# Minibinder mutations against a DUF177 domain protein

The target is a DUF177 domain-containing protein from Actinomycetota, and the sequence used may be just one domain of it.

Target sequence: MSSKHSFIIGITRLRKDPGSVMSFELSGTITDLKVVSSYVKDDQIIEVSGVAESVHGGILISGEVSTKWEGECRRCLNPTFGIMRIPVRELYERAGPESELSSQDDTYSYSGAIIDLQEMVKDQVLLELPLAPLCKDDCRGLCVNCGADLNLGPCECEDAAIDPRWAGLDILADKDR

The starting binder has 63 residues and meets the target with two helices and the loop between them.

Starting binder: NLEEESMIRLENLRRNGRRRSYRNVKRLFYRYFRRKGVSDEEIKRLMDKLDEYIERLQRRRRQ

The site centers on a target helix running from Glu119 to Glu128, which mixes charged side chains with Leu126 and Leu127. Around it lie strand residues, including Pro87, Arg89, Glu90 and Tyr108, and loops carrying Val35, Asp105, Asp106 and Leu131.

All structures and binding outcomes here are computational estimates, and none has been measured. Each step mutates the baseline, the best binder so far, which stays in place unless a variant beats it.

## Step 1: tyrosine in place of Asn24

Asn24, on the binder's second helix, only grazes target Thr107 and Tyr108. With tyrosine introduced, binding is predicted to stay about the same.

The ring rests against target Asp106 and Tyr108 and hydrogen-bonds to the latter. However, binder Leu28 and Arg31 lose their packing against target Asp123 and Arg89, which may cancel the gain.

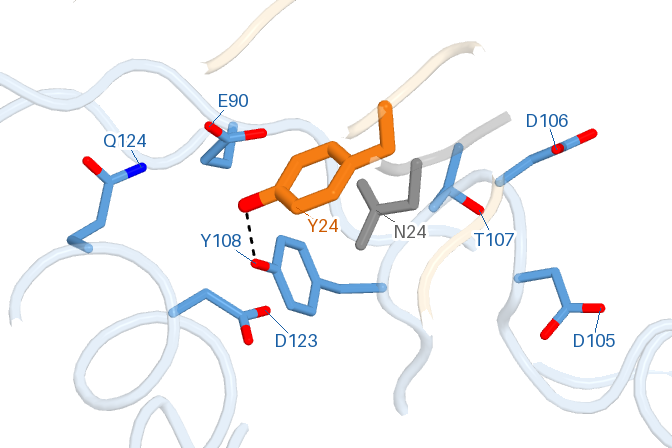
Tyrosine (orange) in place of Asn24 (gray), with target residues including Asp106 and Tyr108 in blue. Dashes in these pictures mark polar contacts in a single prediction; the text follows the consensus of the predictions, so the two can differ.

## Step 2: arginine in place of Asn24

The same lightly engaged asparagine now gives way to a long, positive side chain. Against the target, this variant is predicted to perform better than the baseline.

Arg24 also lies against target Asp106 and Tyr108, but hydrogen-bonds to the Thr107 backbone and forms salt bridges with Glu119 and Asp123. Pairing with these acids, which tyrosine's neutral ring does not do, probably explains the gain. Arg24 joins the baseline.

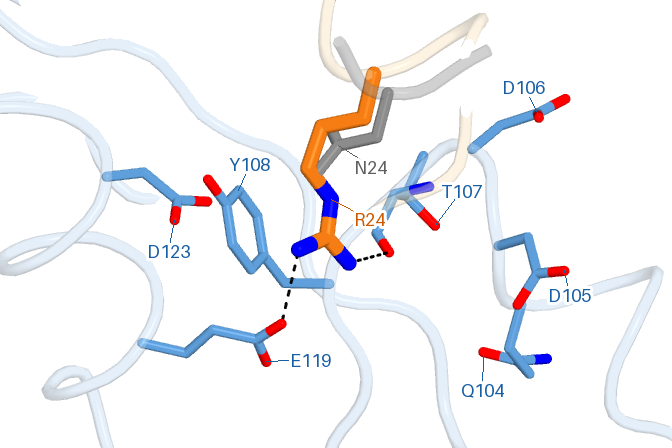
Arginine in place of Asn24, with target Asp106, Tyr108, Glu119 and Asp123.

## Step 3: phenylalanine in place of Glu5, tryptophan in place of Arg9

Both first-helix residues touch target Leu131. Arg9 also contacts target Leu127 and hydrogen-bonds to the backbone of Leu127 and Leu129. The double variant is expected to bind far less tightly than the baseline.

No reliable bound arrangement emerges. Lost backbone hydrogen bonds or crowding by two rings could be responsible.

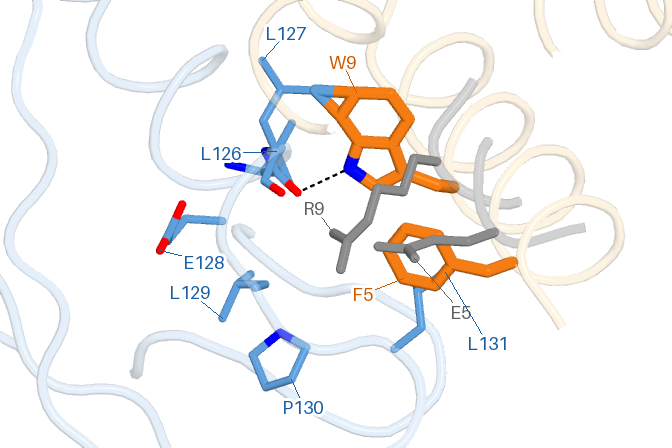
Phenylalanine at 5 and tryptophan at 9, with target Leu127, Leu129 and Leu131.

## Step 4: arginine in place of Glu4

Glu4, early in the binder's first helix, has no lasting target contact. The variant's predicted affinity comes out even with the baseline.

Arginine finds no partner either, so reversing the charge here appears to matter little.

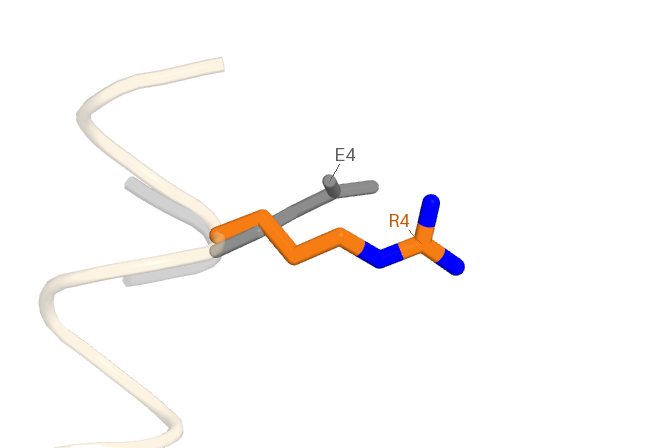
Arginine in place of Glu4, with no target residue near enough to show.

## Step 5: phenylalanine in place of Leu13, glycine in place of Leu28

Leu13, on the first helix, rests on target Leu126, and Leu28, on the second, on target Asp123. Predicted binding is sharply diminished by this pair.

The complex cannot be modelled with confidence. Glycine removes a packing side chain and tends to destabilize helices, making it a plausible cause, though this step cannot separate the mutations.

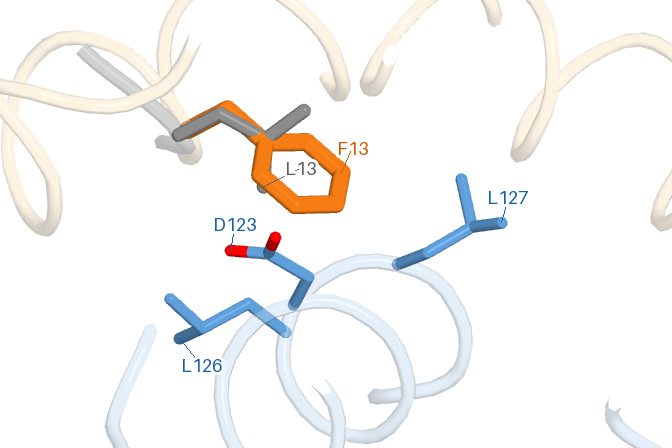
Phenylalanine in place of Leu13, with target Asp123, Leu126 and Leu127.

## Step 6: threonine in place of Asn16, glutamine in place of Arg27

Asn16, late in the first helix, touches target Leu126. Arg27, on the second, forms a salt bridge with target Glu90 and hydrogen-bonds to the Asp106 backbone. If tested, the variant is expected to come out behind the baseline.

Thr16 still touches target Leu126, but Gln27 holds nothing steadily, and binder Glu5, Leu13 and Arg23 lose packing. The missing salt bridge probably contributes.

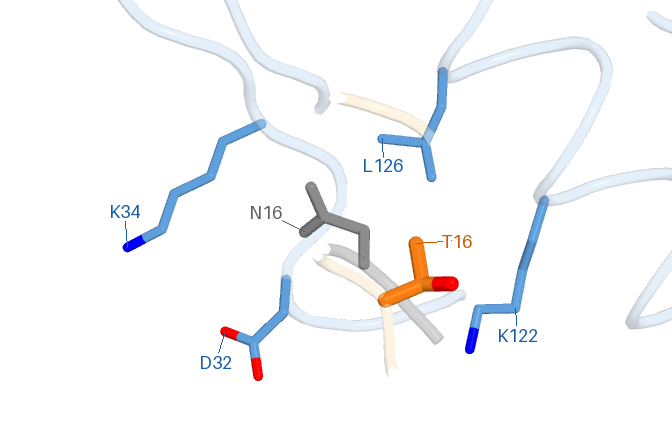
Threonine in place of Asn16, with target Lys34, Lys122 and Leu126.

## Step 7: glutamine in place of Arg9, histidine in place of Leu28

Arg9 grips the target backbone at Leu127 and Leu129, while Leu28 leans on target Asp123. With both mutations introduced, binding is predicted to weaken greatly.

No convincing complex forms. Glutamine may be too short to replace arginine's hydrogen bonds, and polar histidine may fit poorly in leucine's space.

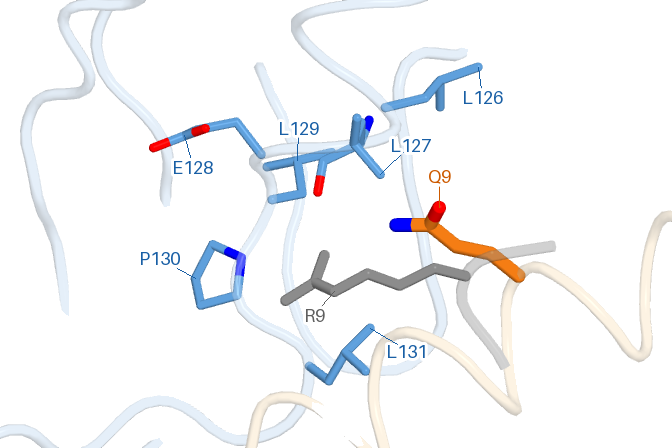
Glutamine in place of Arg9, overlaid on the baseline pose, with target Leu127, Leu129 and Leu131.

## Step 8: glutamate in place of Asn16, valine in place of Arg23

Asn16 touches target Leu126, and Arg23, early in the second helix, forms a salt bridge with target Asp106. The variant is predicted to perform on par with the baseline.

Glu16 keeps the leucine contact and pairs with target Lys122, while Val23 touches target Asp106 without a charge. Binder Arg18 pairs with target Asp123 but also nears the like-charged Lys122. These changes may balance out.

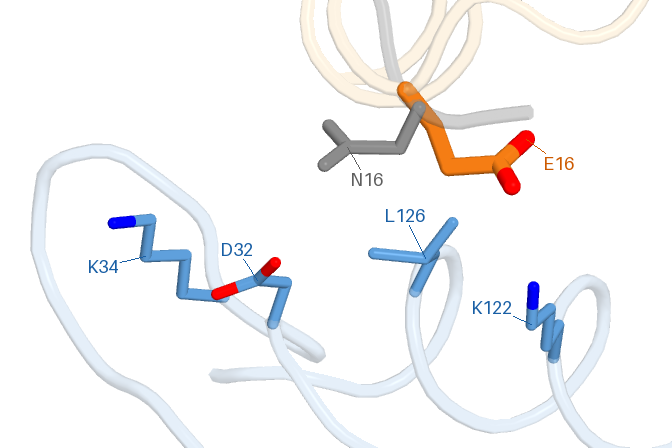
Glutamate in place of Asn16, with target Lys122 and Leu126.

## Step 9: tyrosine in place of Ser21, asparagine in place of Arg23, lysine in place of Leu28, glutamate in place of Arg35

Ser21, in the binder's loop, hydrogen-bonds to the backbone of target Asp105. Along the second helix, Arg23 pairs with target Asp106, Leu28 touches Asp123, and Arg35 lies on Pro87 while pairing with Glu128. This variant is expected to bind much less tightly than the baseline.

Its position on the target is uncertain. Repulsion between binder Glu35 and target Glu128 is one of several possible causes.

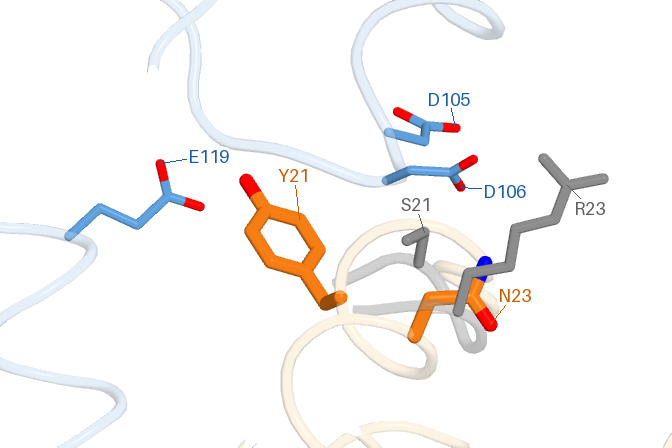
Tyrosine at 21 and asparagine at 23, overlaid on the baseline pose, with target Asp105, Asp106 and Glu119.

## Step 10: asparagine in place of Leu13, lysine in place of Ser21, glutamate in place of Arg24, asparagine in place of Arg35

Leu13 contacts target Leu126 and Ser21 the target's Asp105 backbone. Arg24 pairs with target Glu119 and Asp123, and Arg35 with target Glu128. Predicted affinity comes out far behind the baseline.

No dependable pose results. Glu24 would put a negative charge among target acids and Asn13 would remove a nonpolar contact, but no single mutation can be blamed.

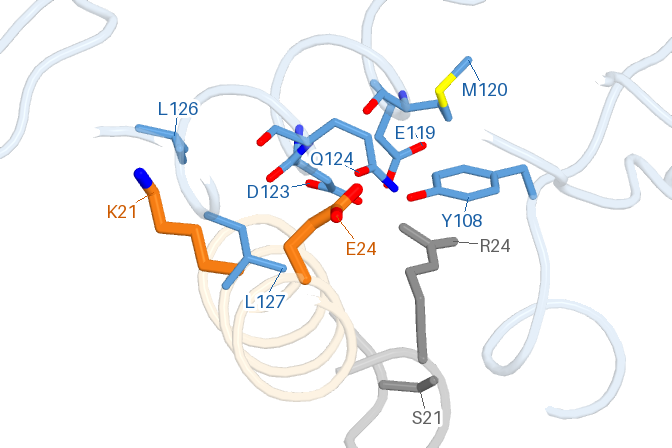
Glutamate at 24 and lysine at 21, overlaid on the baseline pose, with target Tyr108, Glu119 and Asp123.

## Step 11: alanine in place of Arg23

Arg23 lies against target Asp106 and forms a salt bridge with it. Predicted binding is essentially unaffected by the mutation.

Alanine still touches the aspartate. As with valine, the salt bridge seems dispensable, perhaps because water competes for both charges.

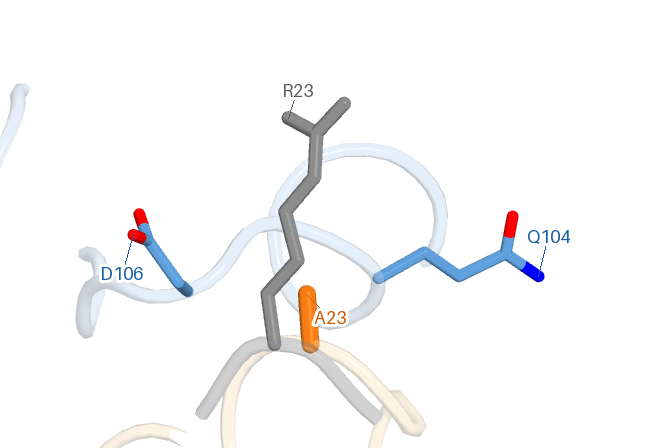
Alanine in place of Arg23, with target Gln104 and Asp106.

## Step 12: tryptophan in place of Gly17, phenylalanine in place of Arg35

Gly17, in the binder's loop, brushes target Lys122, and Arg35 engages target Pro87 and Glu128. If tested, this variant is expected to fall far behind the baseline.

Phe35 keeps the proline contact without the salt bridge, and Trp17 only skims target Asp123. Binder Arg20 loses its salt bridge to target Asp123, and Ser21 its backbone hydrogen bond to target Asp105. Replacing flexible glycine may distort the loop, compounding the lost charge at 35.

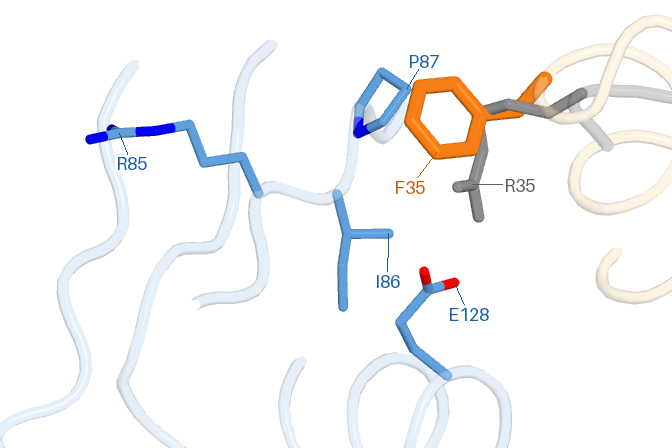
Phenylalanine in place of Arg35, with target Pro87 and Glu128.

## Step 13: leucine in place of Arg18

Arg18 sits in the binder's loop without a stable target contact. With leucine introduced, binding is predicted to weaken.

Leu18 makes only glancing contact with target Glu119, Lys122 and Asp123. The contacts do not explain the drop, although a nonpolar group may suit these charged surroundings poorly.

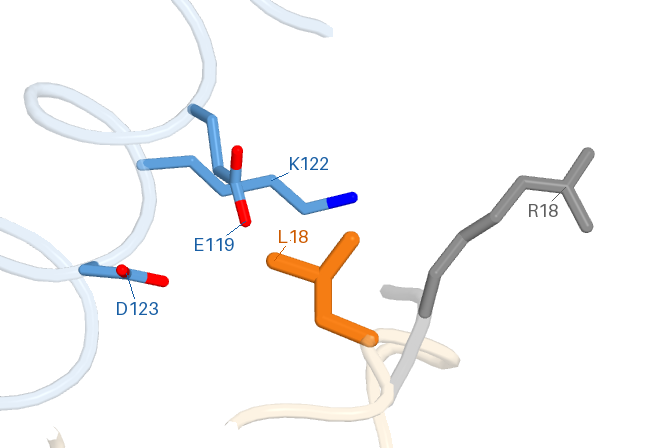
Leucine in place of Arg18, with target Glu119, Lys122 and Asp123.

## Step 14: leucine in place of Asn12, methionine in place of Gly17, histidine in place of Arg24, tyrosine in place of Leu28

Asn12, on the first helix, touches target Val35, and Gly17 grazes target Lys122. Arg24 pairs with target Glu119 and Asp123, and Leu28 rests on that same aspartate. The variant is predicted to perform far worse than the baseline.

No trustworthy complex is obtained. Shorter, mostly neutral histidine is unlikely to preserve the salt bridges, and tyrosine may crowd position 28, but the four effects cannot be disentangled.

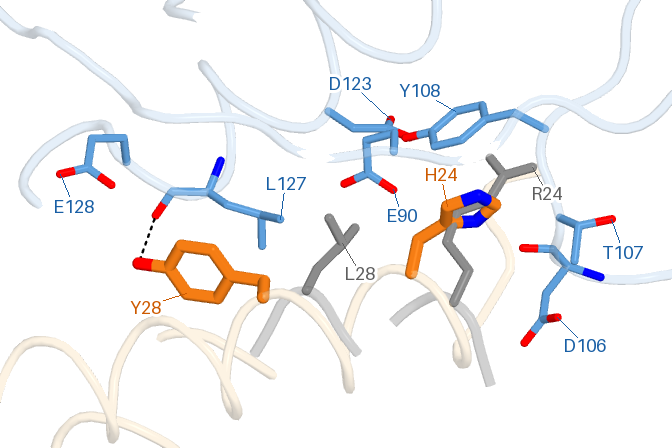
Histidine at 24 and tyrosine at 28, with target Asp106, Tyr108, Asp123 and Leu127.

## Step 15: isoleucine in place of Leu28, lysine in place of Arg31

On the second helix, Leu28 touches target Asp123 and Arg31 pairs with target Glu90. The variant is expected to bind less tightly than the baseline.

Both contacts survive, and Lys31 hydrogen-bonds to the backbone of target Arg89. However, binder Arg24 loses its salt bridge to target Asp123, and Tyr32 its packing against target Glu128. Even conservative mutations can apparently unsettle neighboring contacts.

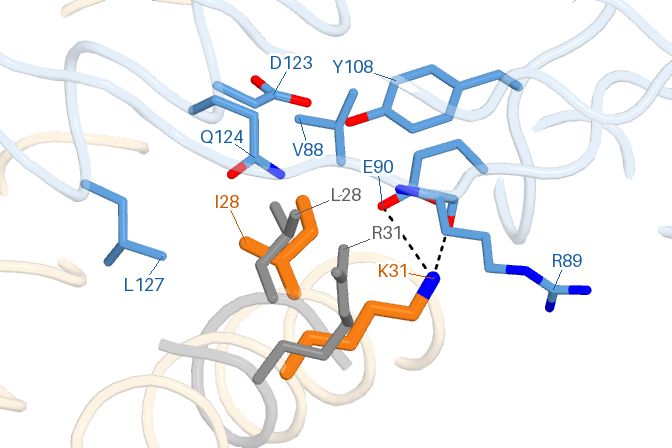
Isoleucine at 28 and lysine at 31, with target Arg89, Glu90 and Asp123.

## Step 16: aspartate in place of Asn16, phenylalanine in place of Tyr32

Asn16 touches target Leu126, and Tyr32, on the second helix, lies across target Leu127 and Glu128. Predicted affinity comes out even with the baseline.

Both replacements keep these contacts, suggesting that tyrosine's hydroxyl adds little. Binder Arg18 settles against target Glu119 and Lys122, while Leu13 loses touch with target Leu126.

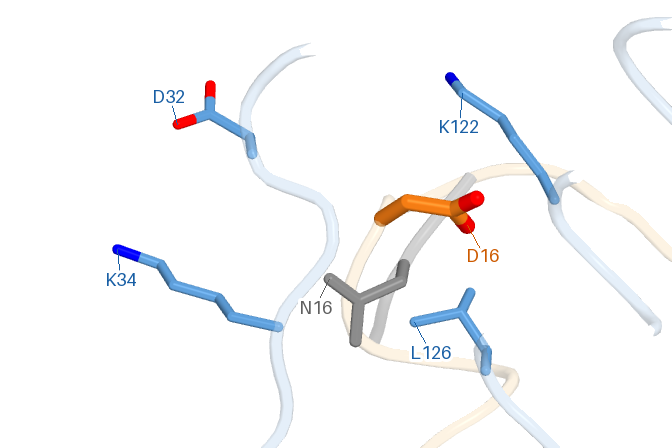
Aspartate in place of Asn16, with target Lys122 and Leu126.

## Step 17: phenylalanine in place of Leu13, aspartate in place of Asn16

Both first-helix residues rest on target Leu126. Predicted binding is enhanced by this pair.

Phe13 spreads across target Asp123, Leu126 and Leu127, while Asp16 keeps its leucine contact and forms a salt bridge with target Lys122. Broader packing and the new charge pair plausibly work together, though neither mutation is tried alone. The result also points to Gly28 as the likelier problem in step 5. Phe13 and Asp16 join the baseline.

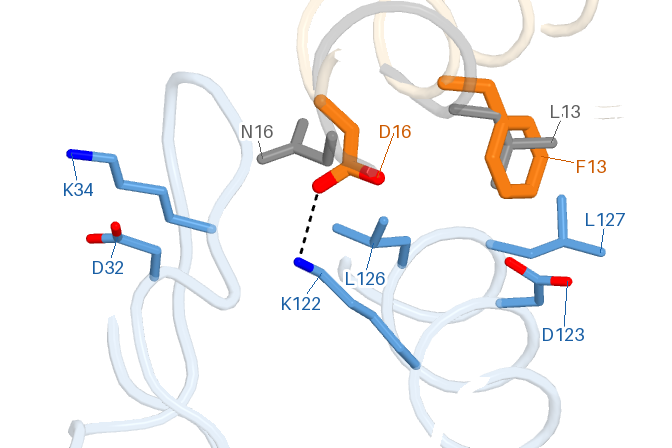
Phenylalanine at 13 and aspartate at 16, with target Lys122, Asp123, Leu126 and Leu127.

## Step 18: alanine in place of Arg23

In the updated baseline, Arg23 touches target Asp106 without a salt bridge. If tested, the alanine variant is expected to come out level.

Ala23 contacts target Asp105 and Asp106, again suggesting that a small side chain suffices.

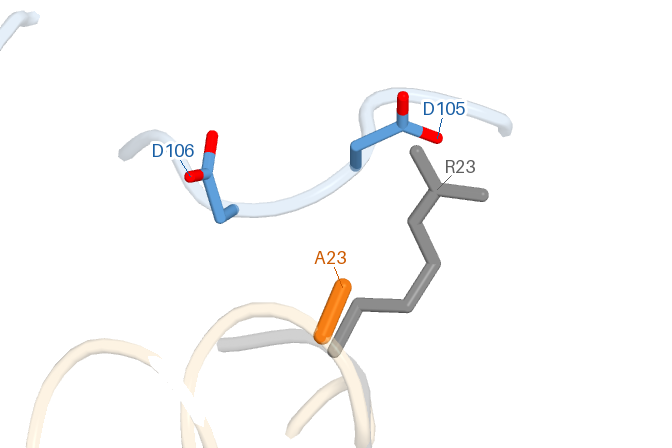
Alanine in place of Arg23, with target Asp105 and Asp106.

## Step 19: arginine in place of Glu4, alanine in place of Arg15, alanine in place of Arg23, methionine in place of Phe29

On the first helix, Glu4 has no steady partner and Arg15 grazes target Val36. On the second, Arg23 touches target Asp106 and Phe29 rests on target Leu127. With all four mutations introduced, binding is predicted to improve.

Arg4 and Ala15 make no lasting contact, Ala23 touches target Asp105 and Asp106, and Met29 only brushes target Leu127. Binder Arg27 gains a salt bridge to target Asp106, possibly helped by the departure of Arg23, while Arg18 loses contacts with target Glu119 and Lys122. These shifts do not clearly explain the gain, and Arg4 and Ala23 each made little difference alone. All four are kept.

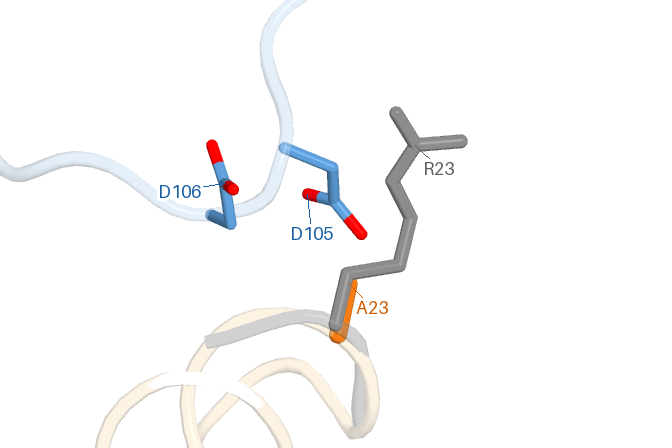
Alanine in place of Arg23, with target Asp105 and Asp106.

## The resulting binder

The step 19 variant is the best overall, with a confidently modelled interface and far better predicted binding than the start. It carries Arg4, Phe13, Ala15, Asp16, Ala23, Arg24 and Met29.

Final binder: NLERESMIRLENFRADGRRRSYARVKRLMYRYFRRKGVSDEEIKRLMDKLDEYIERLQRRRRQ

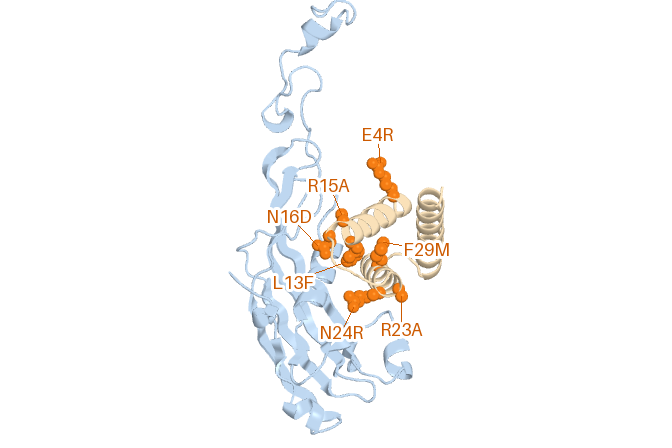
The final complex, with the target pale blue, the binder pale orange and the mutated side chains as orange spheres.

## What the target wants from a binder

The predictions favor positive side chains facing the target's acids. The clearest case is binder Arg24, which reaches target Glu119 and Asp123 and is the only mutation to help on its own. Binder Arg20 also pairs with target Asp123, Arg27 and Arg31 with Glu90, and Arg35 and Lys36 with Glu128.

Along the target's leucines, they favor an aromatic ring at binder position 13 together with an acid at 16 for target Lys122. Binder Arg9 supplies hydrogen bonds to the target backbone, Ile8 covers target Leu131, and either tyrosine or phenylalanine appears to serve at 32. Binder positions 4 and 23 are tolerant.

The predictions argue against leucine at binder position 18, and against replacing binder Arg9, Gly17, Arg27, Leu28 or Arg35 or removing the positive charge of Arg24. Every variant that changes Leu28 falls behind, but apart from position 18, these warnings rest on combined mutations.